Engineer: The target is a TfoX/Sxy family protein from Bacteroidota: MSEVHFQNIGRALSDEFDTTAGQMFGKPCFKTPGNKAFAAFFKGEMVFKLGKVEVDQLKDKYAGSVNWDPSGKGRPMKDWIQVPEEFQEDWQDLARNAFAFVANA

The starting nanobody, numbered sequentially like the target, is: QVQLQESGGGLVQPGGSLRLSCAASGSTFNIFAMGWYRQVPGKERELVATILVNGSTTFADSARGRFTISRGNAKNTVYLQMNNLKPEDTAVYYCWSFQPFSPRGSTWGQGTQVTVSS

Analyst: Every structure and outcome here is predicted, and none is measured.

Engineer: Does L52I/G105L favour binding? The binder's L52, in CDR2, rests on target F17 and F99, and its G105, in CDR3, makes a backbone hydrogen bond to target D93.

Analyst: It favours predicted binding and becomes the reference. I52 touches only F17, while L105 trades the hydrogen bond for packing against D93 and N97. The added side chain may supply useful surface, though neither replacement is isolated.

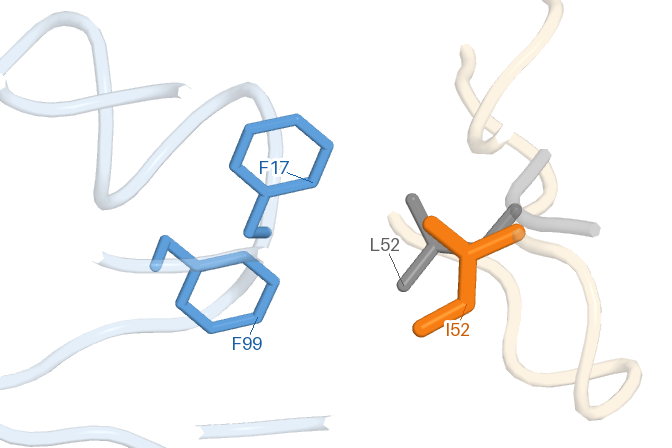
L52I beside target F17 and F99, with the old side chain gray, the new one orange and target residues blue. Only one of the repeated predictions is pictured each time, with dashes for its possible hydrogen bonds; some don't hold up in repeat predictions, and the text doesn't count them.

Engineer: Would F98Y outcompete that reference? F98, in CDR3, lies against target R96.

Analyst: Yes, it is expected to, and it becomes the reference. Y98 keeps R96 and hydrogen-bonds to target N97 and the D93 backbone. Those bonds plausibly outweigh the one lost between binder F101 and N97.

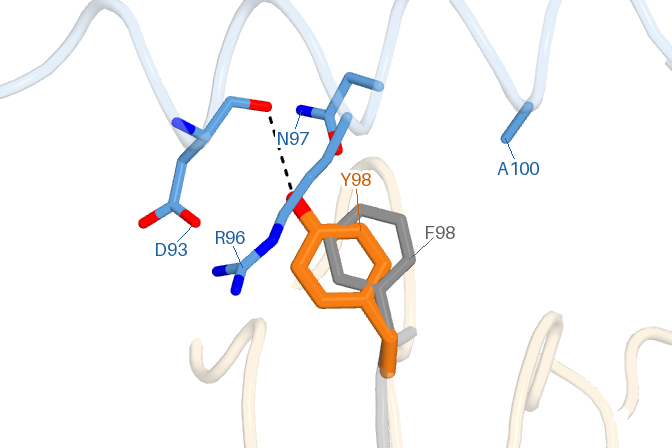
F98Y with target D93, R96 and N97.

Engineer: Does N30S/S56Y/Y98F weaken the interaction? N30 in CDR1 and S56 in CDR2 have no steady contacts, and Y98 has those bonds.

Analyst: No, predicted binding is essentially unaffected, so the reference stays. S30 remains unengaged, Y56 bonds to target D18 and touches P33, and F98 packs against target F17 and R96. Gains may offset the lost Y98 bonds.

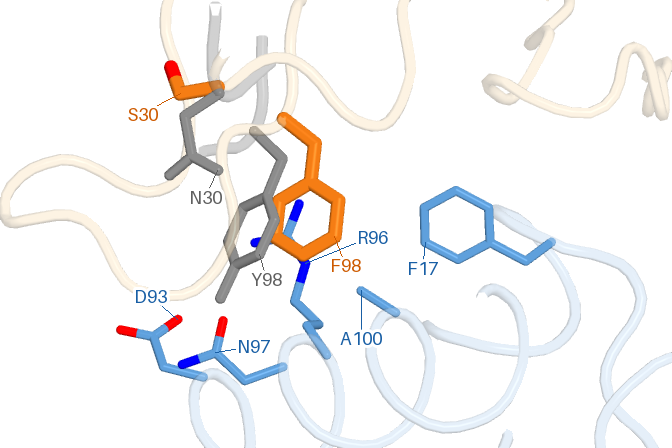
Y98F and N30S, with target F17, D93, R96 and N97.

Engineer: What does S56Y/T58N/Y98F do for binding? The additional site, T58 in CDR2, touches target E16 and D18.

Analyst: It is predicted neither to help nor to hurt, and the reference holds. Y56 and F98 behave as before. N58 bonds to the target's D15 backbone, but framework Y37 loses its bond to target E16, perhaps an even trade.

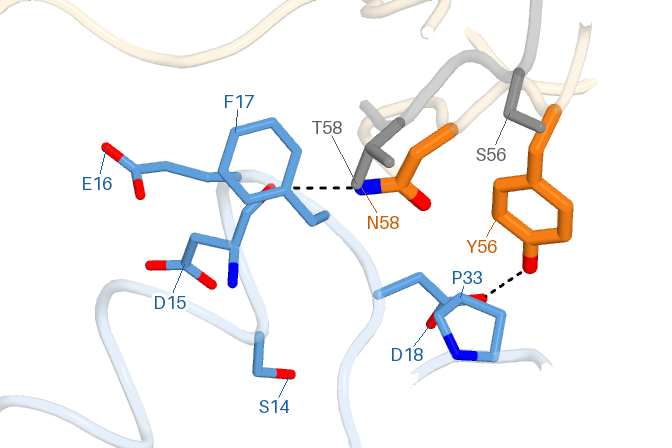
T58N and S56Y with target D15, E16, D18 and P33.

Engineer: Would T58N/Y98F/S106D outcompete the reference? S106, in CDR3, only grazes target R96.

Analyst: Yes, by a wide predicted margin, and all three carry forward. N58 bonds to the backbone of target S14 and D15, F98 packs against F17 and R96, and D106 forms a salt bridge with R96 despite the like charges of target E16 and D93 nearby. The previous mutant suggests D106 matters, but it also carried Y56, so the comparison is imperfect.

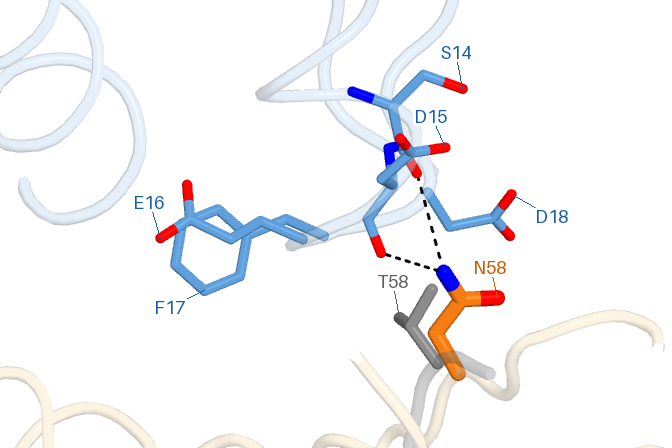
T58N with target S14, D15 and D18.

Engineer: Does A33Y/I52L/L105T weaken the interaction? A33 in CDR1 skims target F17, I52 packs against it, and L105 rests on target D93.

Analyst: Yes, greatly in the prediction, so it is dropped. Y33 reaches target F17 and F99, but L52 loses steady contact and T105 merely brushes R96. Binder T50 loses its bond to the E16 backbone and W96 leaves F17. The large ring may crowd its neighbours.

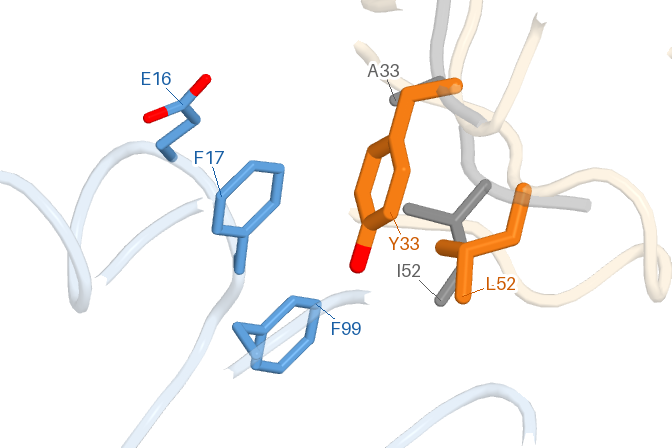
A33Y and I52L with target E16, F17 and F99.

Engineer: Does F32Y favour binding? F32, in CDR1, sits against target F99, A100 and N104.

Analyst: It disfavours predicted binding, and the reference stands. Y32 keeps F99 and N104 but loses A100. Its hydroxyl finds no hydrogen bond to the target and may suit this largely nonpolar helical patch poorly.

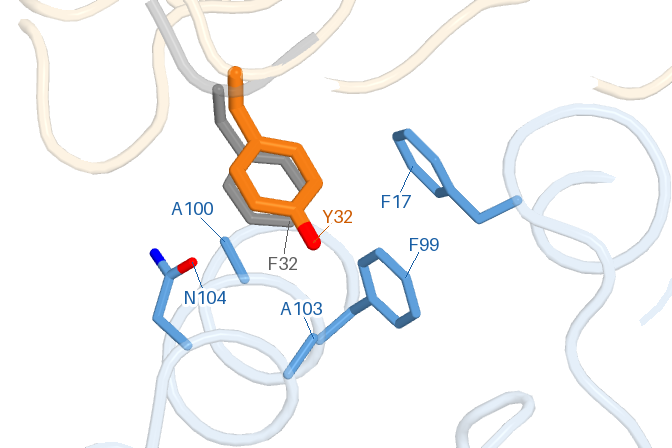
F32Y with target F99, A100 and N104.

Engineer: Would N58L/P100L/F101H beat the reference? N58 has its backbone bonds. In CDR3, P100 touches target N97 and A100, while F101 packs against target L50, E54, N97 and F101.

Analyst: No, it is predicted to lose badly, with no reliable binding pose. Leucine cannot make the side-chain bonds of N58, losing proline may loosen the loop, and histidine is more polar than phenylalanine. Any of these could contribute.

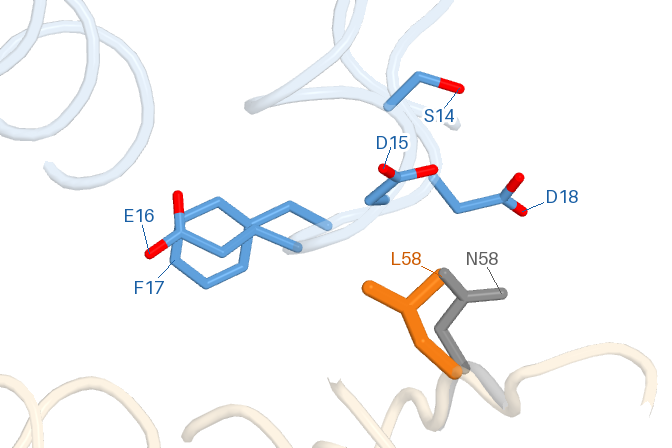
N58L, overlaid on the earlier pose, with target S14, D15 and D18.

Engineer: Does D106E weaken the interaction? D106 pairs with target R96, close to the acidic E16 and D93.

Analyst: Yes, the predicted loss is large, and D106 stays. E106 keeps the salt bridge and avoids those acids, yet binder P100 loses target N97, and the two F101 residues part. The extra methylene might shift CDR3, though the contacts hardly explain so large a drop.

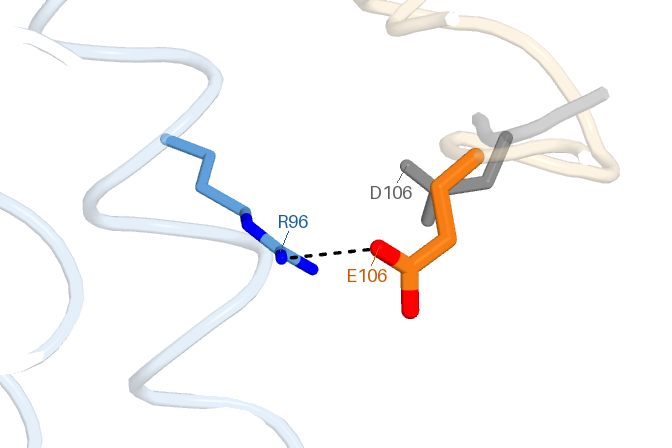
D106E with target R96.

Engineer: How does T50S/N58Q/L105Y affect binding? T50 in CDR2 bonds to the target's E16 backbone, N58 to that of S14 and D15, and L105 touches D93.

Analyst: It strongly disfavours binding in the prediction and is discarded. S50 keeps its bond, and Y105 adds one to target N97. The longer Q58 packs along E16 to D18 but loses the D15 bond. That may matter, though the contacts give no clear cause.

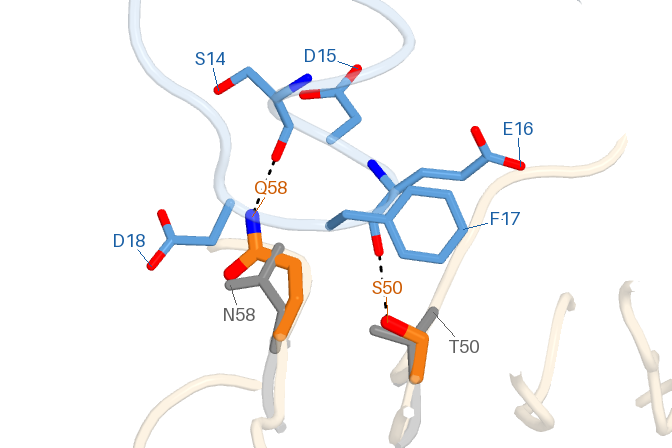
N58Q and T50S with target S14 through D18.

Engineer: Would A33W/F98Y outcompete the reference? A33 is just in reach of target F17, and F98 packs against F17 and R96.

Analyst: No, it is expected to fall far behind, and no pose is trustworthy. Y98 helped in an earlier background, so suspicion falls on tryptophan crowding position 33, but this mutant cannot separate the two.

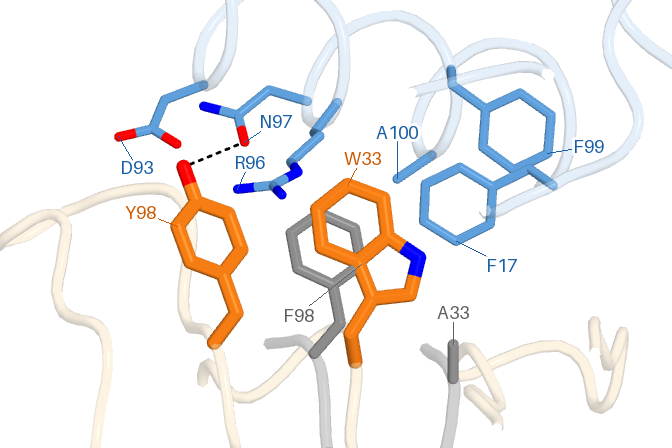
F98Y and A33W with target F17, R96 and F99.

Engineer: Does N58M/L105Y weaken the interaction? N58 holds the target backbone at S14 and D15, and L105 leans on D93.

Analyst: Yes, severely by prediction, so the reference remains. M58 packs against target F17 and D18 without either hydrogen bond, while Y105 still touches D93. Nonpolar packing may be a poor substitute for those bonds, though Y105 could share the blame.

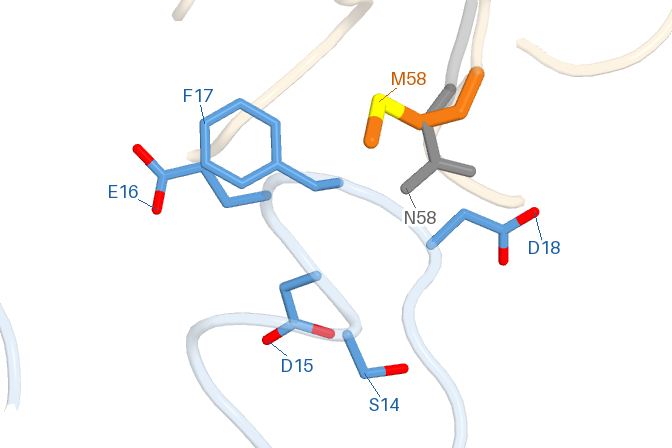
N58M with target S14, D15, F17 and D18.

Engineer: Does F32Y/F101L favour binding? F32 covers target F99, A100 and N104, and binder F101 covers target L50, E54, N97 and F101.

Analyst: It heavily disfavours predicted binding and is set aside. Y32 keeps all three contacts this time, but L101 loses target L50 and F101. The drop exceeds that of F32Y alone, suggesting leucine cannot cover what the ring does.

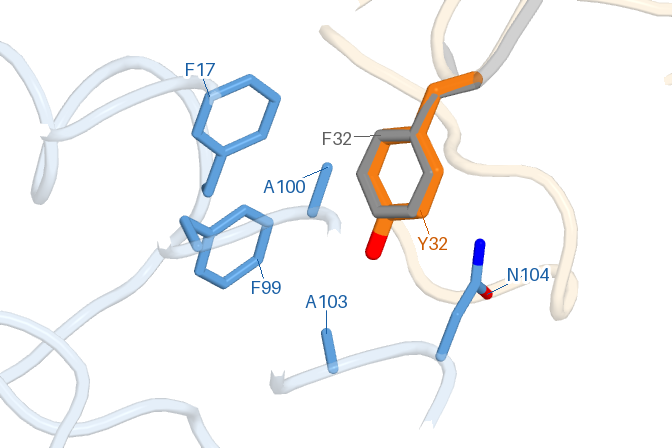
F32Y with target F99, A100 and N104.

Engineer: Would I52V/F101W/L105Y outcompete the reference? I52 touches target F17, binder F101 fills the patch around target L50, and L105 meets D93.

Analyst: No, it trails far behind in the prediction. V52 keeps F17, W101 reaches target L58 but loses target F101, and Y105 bonds to N97. The contacts leave this unexplained. Y105 recurs in poor mutants, but never alone.

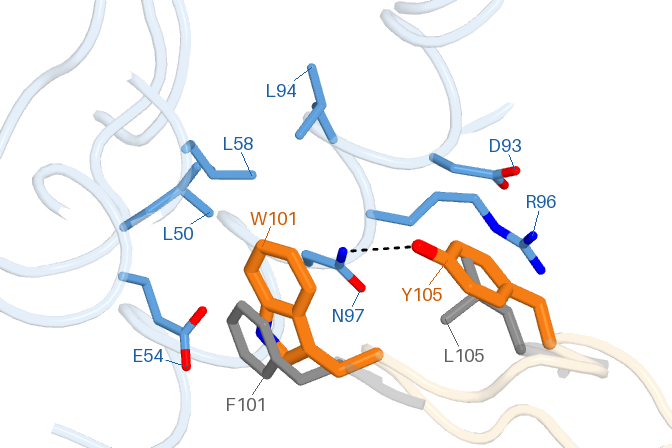
F101W and L105Y with target L50, E54, L58, D93 and N97.

Engineer: Does F98D weaken the interaction? The F98 ring contacts target F17 and R96.

Analyst: Yes, predicted binding falls sharply, with no dependable pose, so F98 stays. Aspartate might seem a partner for R96, but it probably strips away aromatic packing and puts another negative charge near target D93.

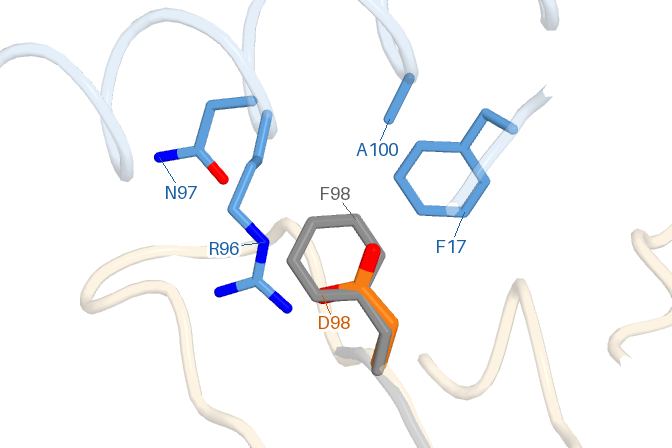
F98D, overlaid on the earlier pose, with target F17 and R96.

Engineer: What about binding with N58H/D106I? N58 bonds to the target backbone, and D106 pairs with target R96.

Analyst: The change disfavours predicted binding and is not kept. H58 preserves both bonds, while I106 only packs against R96. The lost salt bridge is a plausible cost, yet this mutant suffers less than D106E, so charge cannot be the whole story.

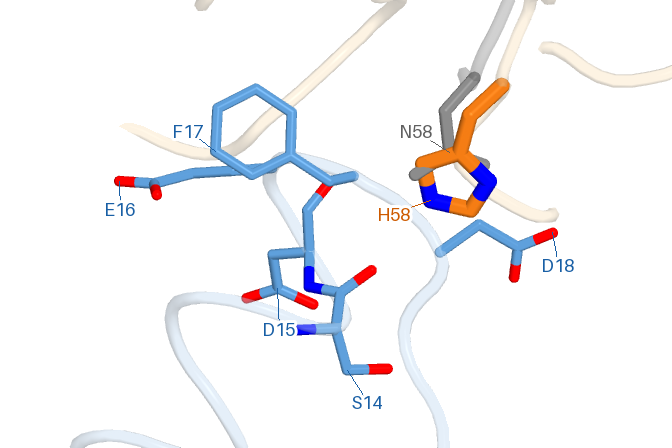
N58H with target S14, D15 and D18.

Engineer: Would F98I/L105R outcompete the reference? F98 rests on target F17 and R96, and L105 on target D93.

Analyst: No, it is predicted to lose by a long way, without a credible pose. Isoleucine lacks the flat ring, and arginine, though it could pair with D93, may be repelled by R96. Their effects cannot be separated.

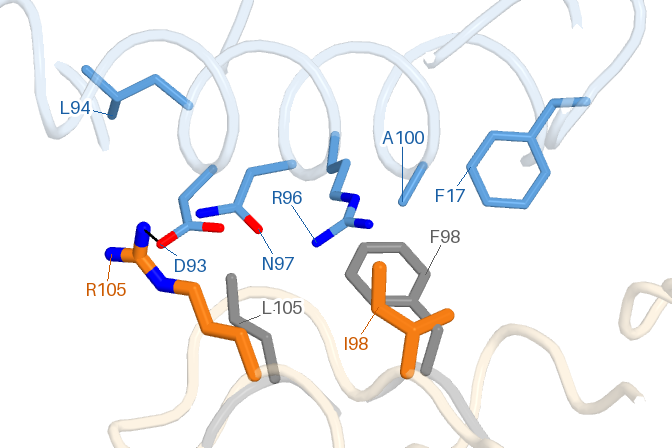
F98I and L105R with target F17, D93 and R96.

Engineer: Which design is best overall?

Analyst: The one carrying L52I/T58N/G105L/S106D, predicted to bind far better than the start, with a confidently modelled interface: QVQLQESGGGLVQPGGSLRLSCAASGSTFNIFAMGWYRQVPGKERELVATIIVNGSTNFADSARGRFTISRGNAKNTVYLQMNNLKPEDTAVYYCWSFQPFSPRLDTWGQGTQVTVSS

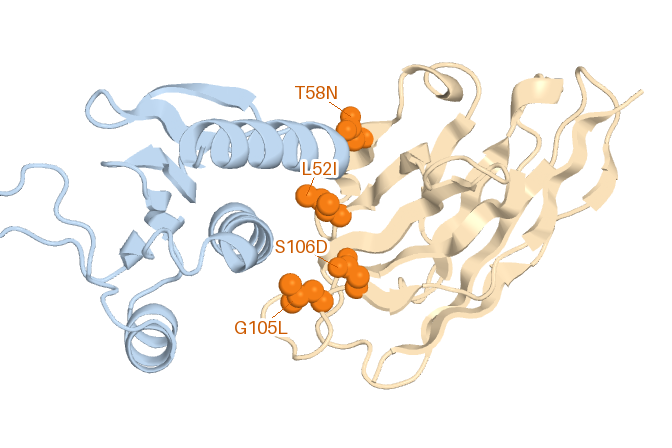
The final complex, with the target pale blue, the binder pale orange and the changed side chains as orange spheres.

Engineer: What does this target want from a binder?

Analyst: The predictions favour hydrogen bonds from binder T50 and N58 to the target backbone at S14 to E16, with binder I52, W96 and an aromatic ring at 98 around target F17. Along the target helix from D93 to N104, they favour phenylalanine at binder positions 32 and 101, with P100 and L105 retained, and the short acid D106 facing R96.

They argue against tyrosine at 32, aspartate at 98 and glutamate at 106. Less certainly, since these came in combinations, they discourage large rings at 33 or 105, nonpolar side chains at 58 and a smaller side chain at 101.